Client: The target is a bacterial DUF952 domain-containing protein.

Target sequence: MIFHIVKRGDWQQALDRRRYEPPSLAAEGFIHCSTLTQTLDTANRLFRGQTDLLLLYIDPEAVAGPLEWEPPADPGDERQAEIFPHLYGALNLDAVVQAVPFPCDPDGSFRWPQTVLT

Starting minibinder sequence: SPEEEFEALVEEVLRSPSASPSFVRLLRVVFKNAENYREALIALTIFLDNAEFSPDDAEHLRRIVAALKEVVEEAEAEEERRGGGRRRR

The predicted pose of the binder on its target:
Amino acid sequence: MIFHIVKRGDWQQALDRRRYEPPSLAAEGFIHCSTLTQTLDTANRLFRGQTDLLLLYIDPEAVAGPLEWEPPADPGDERQAEIFPHLYGALNLDAVVQAVPFPCDPDGSFRWPQTVLT
Amino acid sequence: SPEEEFEALVEEVLRSPSASPSFVRLLRVVFKNAENYREALIALTIFLDNAEFSPDDAEHLRRIVAALKEVVEEAEAEEERRGGGRRRR
């Protein structure tokens, strides 16, 4: 299963248009996705303090475009030893199994629910 | 065993007429793609706190998460007995 973080408003526009084409698709050629374990680091690196986010649960077997597992596109990213799911093409909405609110803490950081940790 | 109880519960829910098709799909995708029980537990617990479900789907989810917690706790206790090892979340 792969994940993507999106603003609630951008997701609503995708639902209205029946396709999801974030700016990275035009600018970089692919949609940035994450594994579960990569998601918190991505959220805390790129989305800190944002309060209008959804987490998309994506079935990798249902995506229409090519899914490639590649190092970060930015050569300055410290995570060069990790591979990330990159979706080359628009996200077909039937590959999205669920969209769930993804709130941060008051200090702007992200963490998984405490009930899992105890 | 907690794992047998969890598996029986999942089978019951997947066949239940009160589980919506979209909820059943969510469960199947999570369990197919999670690398271990702990990842499945994290993925499903996020829904408990944040997602909107029908009352029936929410009850099914609560039961599954509770049973999955028991599986994770037993697996971590067994690792401790076997290795005298570290606790993992």

Consultant: All structures and binding outcomes here are predicted from computed models of the interface, not measured.

Client: Does the binder mutant I46->V retain less predicted affinity than the starting design?

Consultant: No, it is predicted to hold more. Position 46, on binder helix 3, rests against the target's W112 and P113. Valine is one carbon smaller and reaches both, while the binder's N33 loses a hydrogen bond to the backbone of target M1. The shorter side chain may fit more comfortably, though the contacts alone don't explain the gain. This mutant becomes the parent, the design that edits are made on.

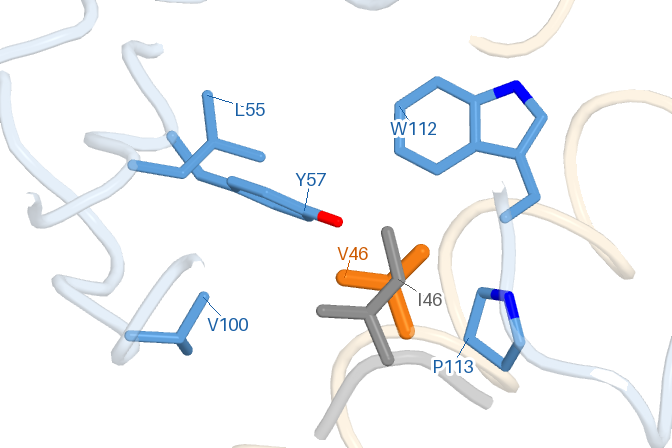
I46->V beside target L55, Y57, V100, W112 and P113, with the old side chain gray, the new one orange and target residues blue. Dashes in these pictures mark polar contacts in a single prediction; the text counts only contacts that most of the models share.

Client: Is R25->Q predicted to raise, lower or preserve binding?

Consultant: The prediction is that it lowers it. R25, on binder helix 2, hydrogen bonds to the backbone of target D94, whereas glutamine finds no lasting partner. In this parent, arginine's long reach probably matters for that bond. R25 stays.

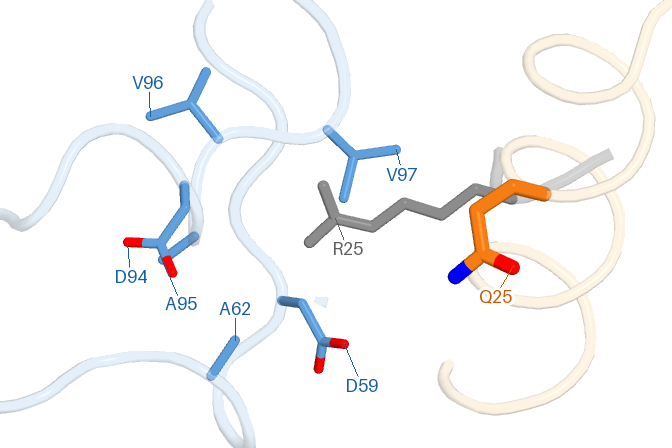
R25->Q near target D94, A95 and V97.

Client: If I tried E39->S, what would you anticipate for binding?

Consultant: A predicted decline. E39, on binder helix 3, lies against target L36, which serine only grazes. Glutamate has a short hydrocarbon stem beneath its charge, and that stem may be what covers the leucine. The parent keeps E39.

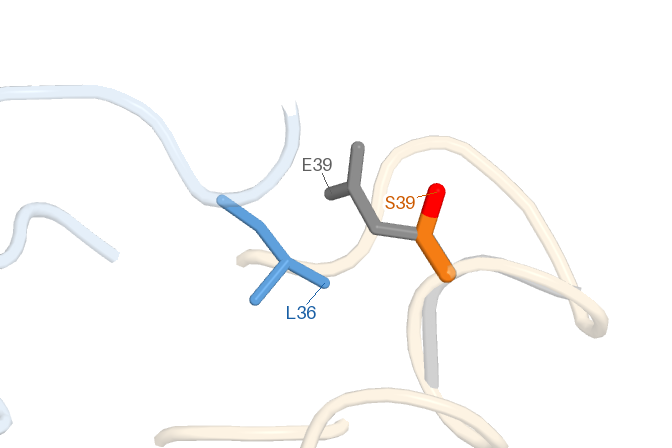
E39->S beside target L36.

Client: How is the thermodynamic favorability of binding affected by K69->Q?

Consultant: It is essentially unaffected in the model. K69, on binder helix 4, donates a hydrogen bond to the backbone of target T115. Glutamine gives that up and leans on target L117 instead, with other contacts coming and going elsewhere. The changes seem to cancel, and the edit is not kept.

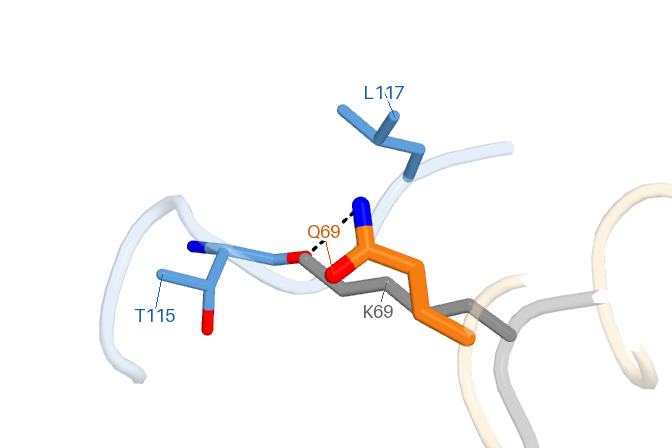
K69->Q with target T115 and L117.

Client: Does V30->A strengthen the binder's hold on the target?

Consultant: No, predicted binding gets weaker. V30, on binder helix 2, only brushes target M1, and alanine does likewise, so the contacts don't account for the drop. Valine's extra bulk might support the binder's own packing. V30 remains.

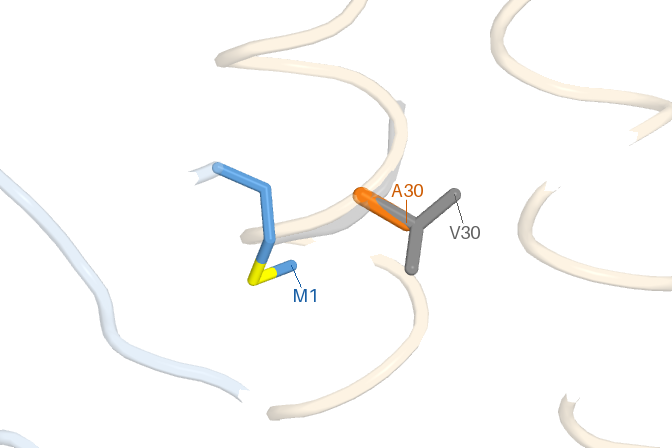
V30->A next to target M1.

Client: Does the R25->V mutant retain less affinity than the parent?

Consultant: Yes, it is predicted to retain far less. Like glutamine, valine loses the bond to the backbone of target D94 and makes no consistent contact in its place. A new salt bridge between binder K32 and target D59 does not make up the difference. Valine's branched side chain is also less suited to a helix, which may add to the cost in this parent. R25 is retained.

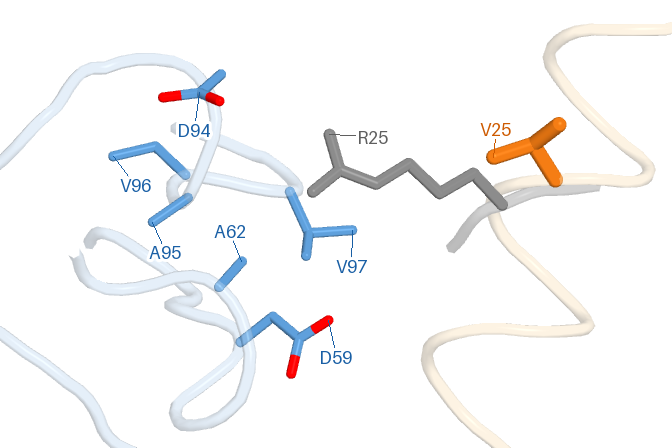
R25->V near target D59, A62, D94 and V97.

Client: Would A43->F raise, lower or preserve binding?

Consultant: It lowers computed binding sharply. A43, on binder helix 3, sits in light contact with target M1, L36 and Y57. Phenylalanine presses against target M1, F3 and L36, but the Y57 contact goes, and binder N33 comes away from target P60. My inference is that the ring is too large for the space and disturbs how the helices sit, even as it makes contacts of its own. Alanine stays.

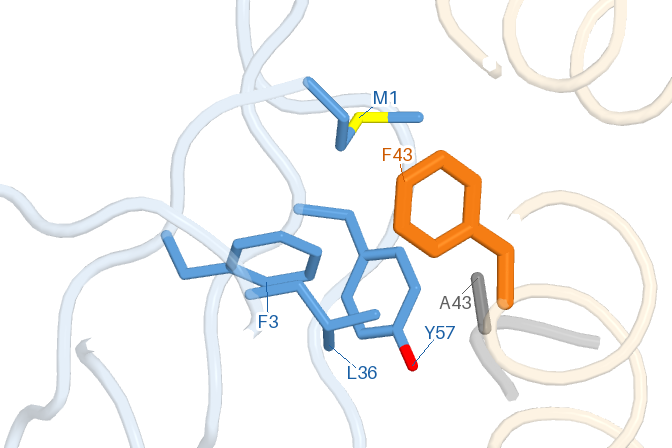
A43->F among target M1, F3, L36 and Y57.

Client: What outcome would you expect from N50->V?

Consultant: A decline in predicted binding. N50, at the end of binder helix 3, meets target V100. Valine touches both V100 and P101, but the neighboring binder residue A51 loses its own contact with V100. A branched, nonpolar side chain may suit this helix end poorly, despite the nonpolar target residues nearby. The parent is unchanged.

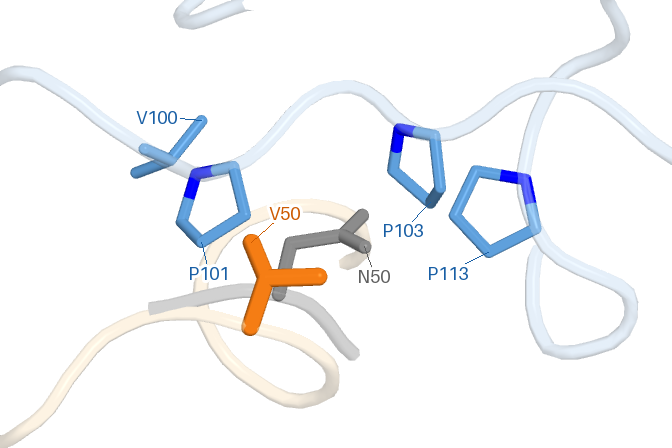
N50->V with target V100, P101, P103 and P113.

Client: What does I42->A do to the favorability of binding?

Consultant: It goes down in the prediction. I42, on binder helix 3, nestles among target L36, W112 and V116. Alanine no longer reaches W112 and only skims the other two, and binder E39 also slips off L36. This hydrophobic patch appears to need a side chain large enough to cover it, so I42 is kept.

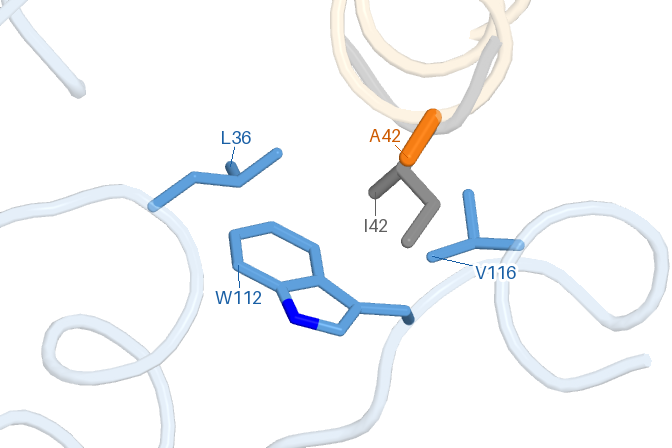
I42->A facing target L36, W112 and V116.

Client: Does V29->I tighten the binder's grip?

Consultant: No, modelled binding stays roughly where it was. V29, on binder helix 2, contacts target D59 and V97. Isoleucine keeps both and extends to target M1, while binder K32 loses its packing against target E61. There seems to be room for the extra carbon but no net reward, and V29 stays.

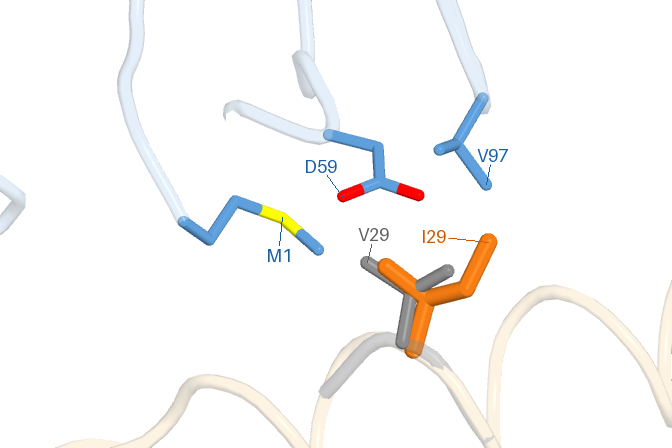
V29->I beside target M1, D59 and V97.

Client: Does the K32->Y mutant have less affinity than the parent?

Consultant: Yes, it is expected to have less. K32, on binder helix 2, lies along target E61 and forms a salt bridge with it. Tyrosine has no positive charge and makes only glancing contact with E61. Losing the charge pair is the likely cause, and the lysine is retained.

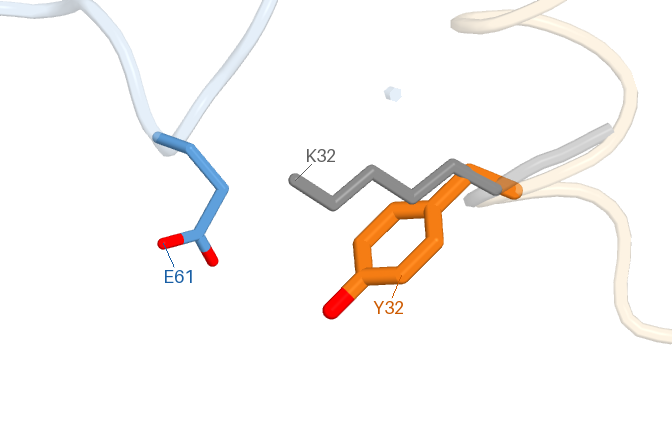
K32->Y opposite target E61.

Client: Tell me whether K69->H raises, lowers or preserves binding.

Consultant: It preserves predicted binding. Histidine loses the hydrogen bond to the backbone of target T115 and just grazes target T118. Glutamine also gave up that bond without a clear cost, so it probably contributes little, or is offset by the bond from binder N33 to target M1 that returns in both mutants. K69 remains in the parent.

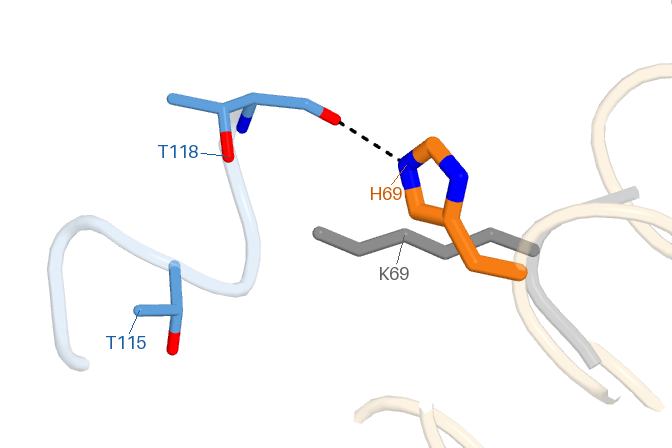
K69->H near target T115 and T118.

Client: If I tried T45->A, what should I anticipate?

Consultant: A large improvement in predicted binding. T45, on binder helix 3, rests on target T115 and V116, whereas alanine settles against target P113. Helix 2 gains contacts too: binder R25 with target V97, binder L26 with target Q98, and binder V29 with target M1. Some packing by binder K32, D49 and A51 is lost. Alanine is small and favors helices, so it may let the binder seat itself better across the whole site. This mutant becomes the parent, carrying I46->V + T45->A.

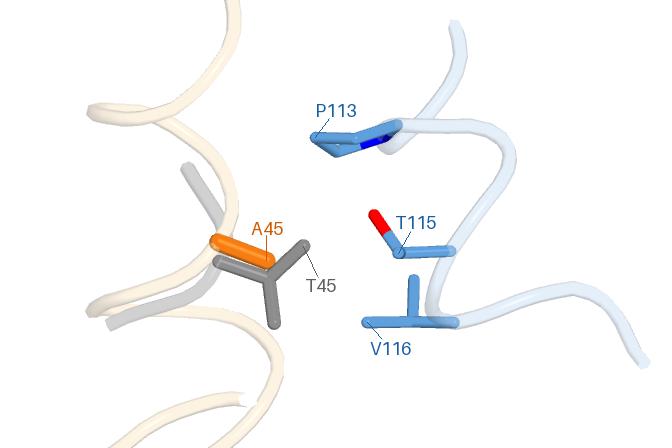
T45->A beside target P113, T115 and V116.

Client: How does N50->H affect the thermodynamics of binding?

Consultant: Computed binding is about the same. In the current parent, N50 contacts target P101. Histidine keeps that contact and adds target P103. Its ring can lie against prolines while remaining polar, which may be why it is tolerated. With no clear gain, the edit is not carried forward.

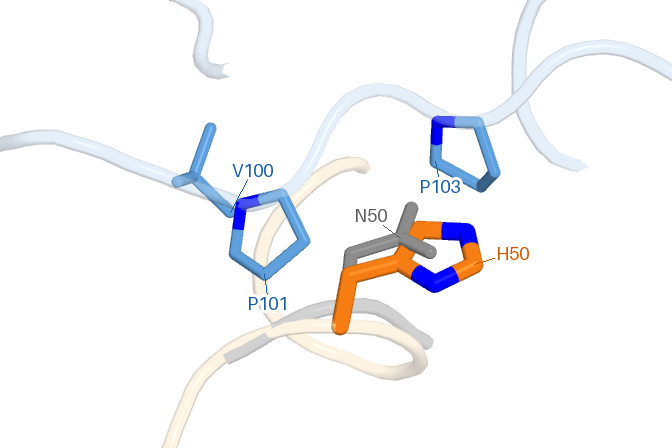
N50->H with target V100, P101 and P103.

Client: Does N50->L strengthen the hold on the target?

Consultant: No, predicted binding gets much weaker. Leucine adds target V100 to the existing P101 contact, but over on helix 2, binder L26 parts from target Y57 and Q98. Both valine and leucine at position 50 thus gain contact locally and lose it elsewhere, while histidine does no harm. I infer that a polar residue here better suits the way the binder sits. N50 stays.

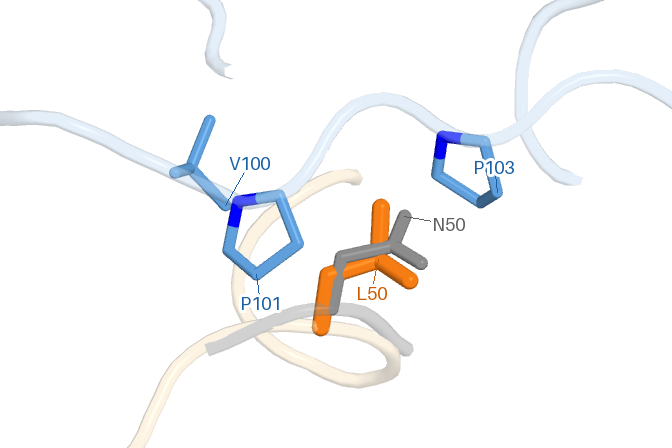
N50->L with target V100, P101 and P103.

Client: Does the F47->L mutant retain less affinity than the parent?

Consultant: No, it holds more in the prediction. On binder helix 3, leucine touches the same target residues as phenylalanine: Y57, Q98 and V100. Binder D49, A51 and K69 gain packing against target P113, V100 and T115, respectively, while binder L26, N33 and V46 give up some contact. A smaller, more flexible hydrophobic side chain may fill this spot while letting its neighbors settle closer. The parent now carries I46->V + T45->A + F47->L.

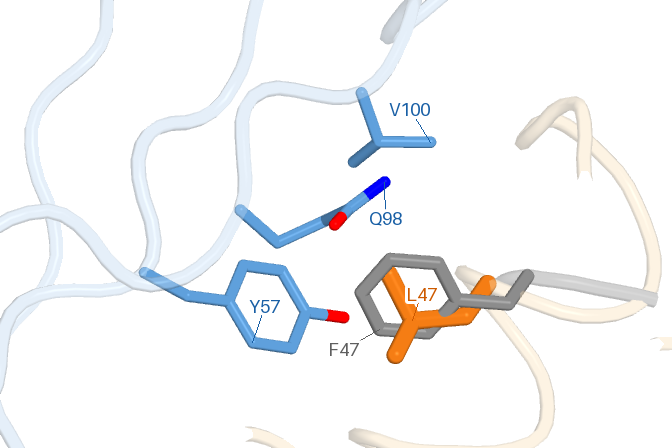
F47->L against target Y57, Q98 and V100.

Client: On this parent, does R25->V raise, lower or preserve binding?

Consultant: It is predicted to preserve it. Valine again loses the hydrogen bond to the backbone of target D94, yet the earlier heavy penalty is gone. Binder K32 gains a salt bridge to target D59, as it did then, and also regains packing against target E61. The two parents differ by T45->A + F47->L, so a better-seated helix 3 may reduce the reliance on R25, though neither edit can be singled out. R25->V brings no clear gain and is not kept.

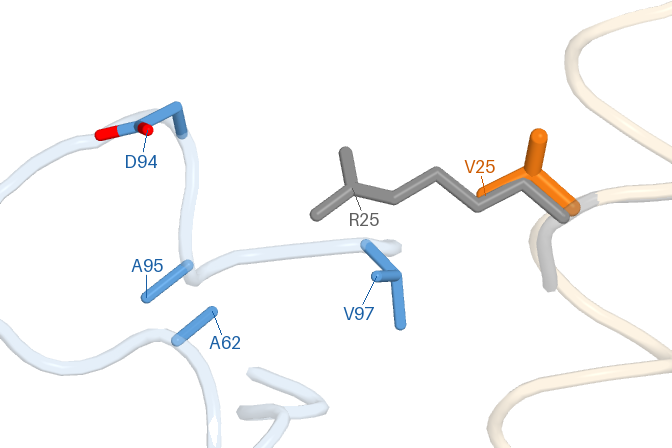
R25->V near target A62, D94, A95 and V97.

Client: Which design comes out best overall?

Consultant: The one with T45->A + I46->V + F47->L. It is predicted to bind far better than the start, and its interface is modelled with confidence.

Final sequence: SPEEEFEALVEEVLRSPSASPSFVRLLRVVFKNAENYREALIALAVLLDNAEFSPDDAEHLRRIVAALKEVVEEAEAEEERRGGGRRRR

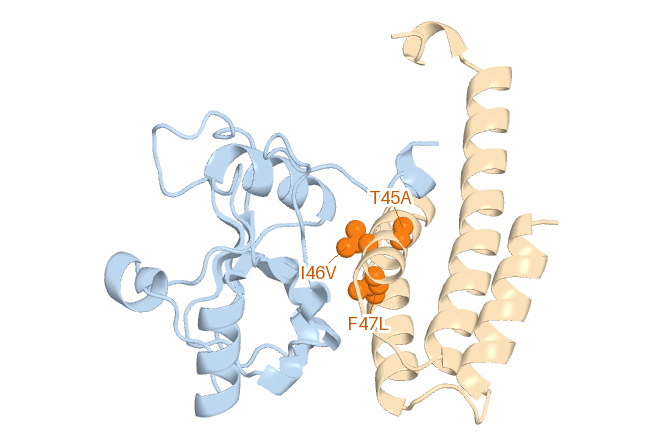
The whole final complex, with the target pale blue, the binder pale orange and the side chains that differ from the start as orange spheres.

Client: So what does this target want from a binder?

Consultant: The predictions favor a helix 3 with a hydrophobic face of carefully limited bulk. Binder position 42 needs enough size, as in isoleucine, to cover target L36, W112 and V116, and E39 serves better than serine beside target L36. The next stretch does better with smaller side chains: alanine at 43 near target Y57, alanine at 45 against P113, valine at 46 against W112 and P113, and leucine at 47 against Y57, Q98 and V100. Binder position 50 fares best with a polar residue, asparagine or histidine.

On helix 2, they favor valine or isoleucine at 29, valine over alanine at 30, and a positive K32 paired with target E61. Binder R25, which reaches the backbone of target D94, is a sensible choice, although its importance depends on the rest of the interface. Position 69 on helix 4 accepts lysine, glutamine or histidine.

The predictions argue against a large ring at 43, valine or leucine at 50, trimming 39 or 42, and replacing the charge at 32. Added contact at an edited position is a poor guide by itself, so judge each side chain by how the whole binder sits on the target.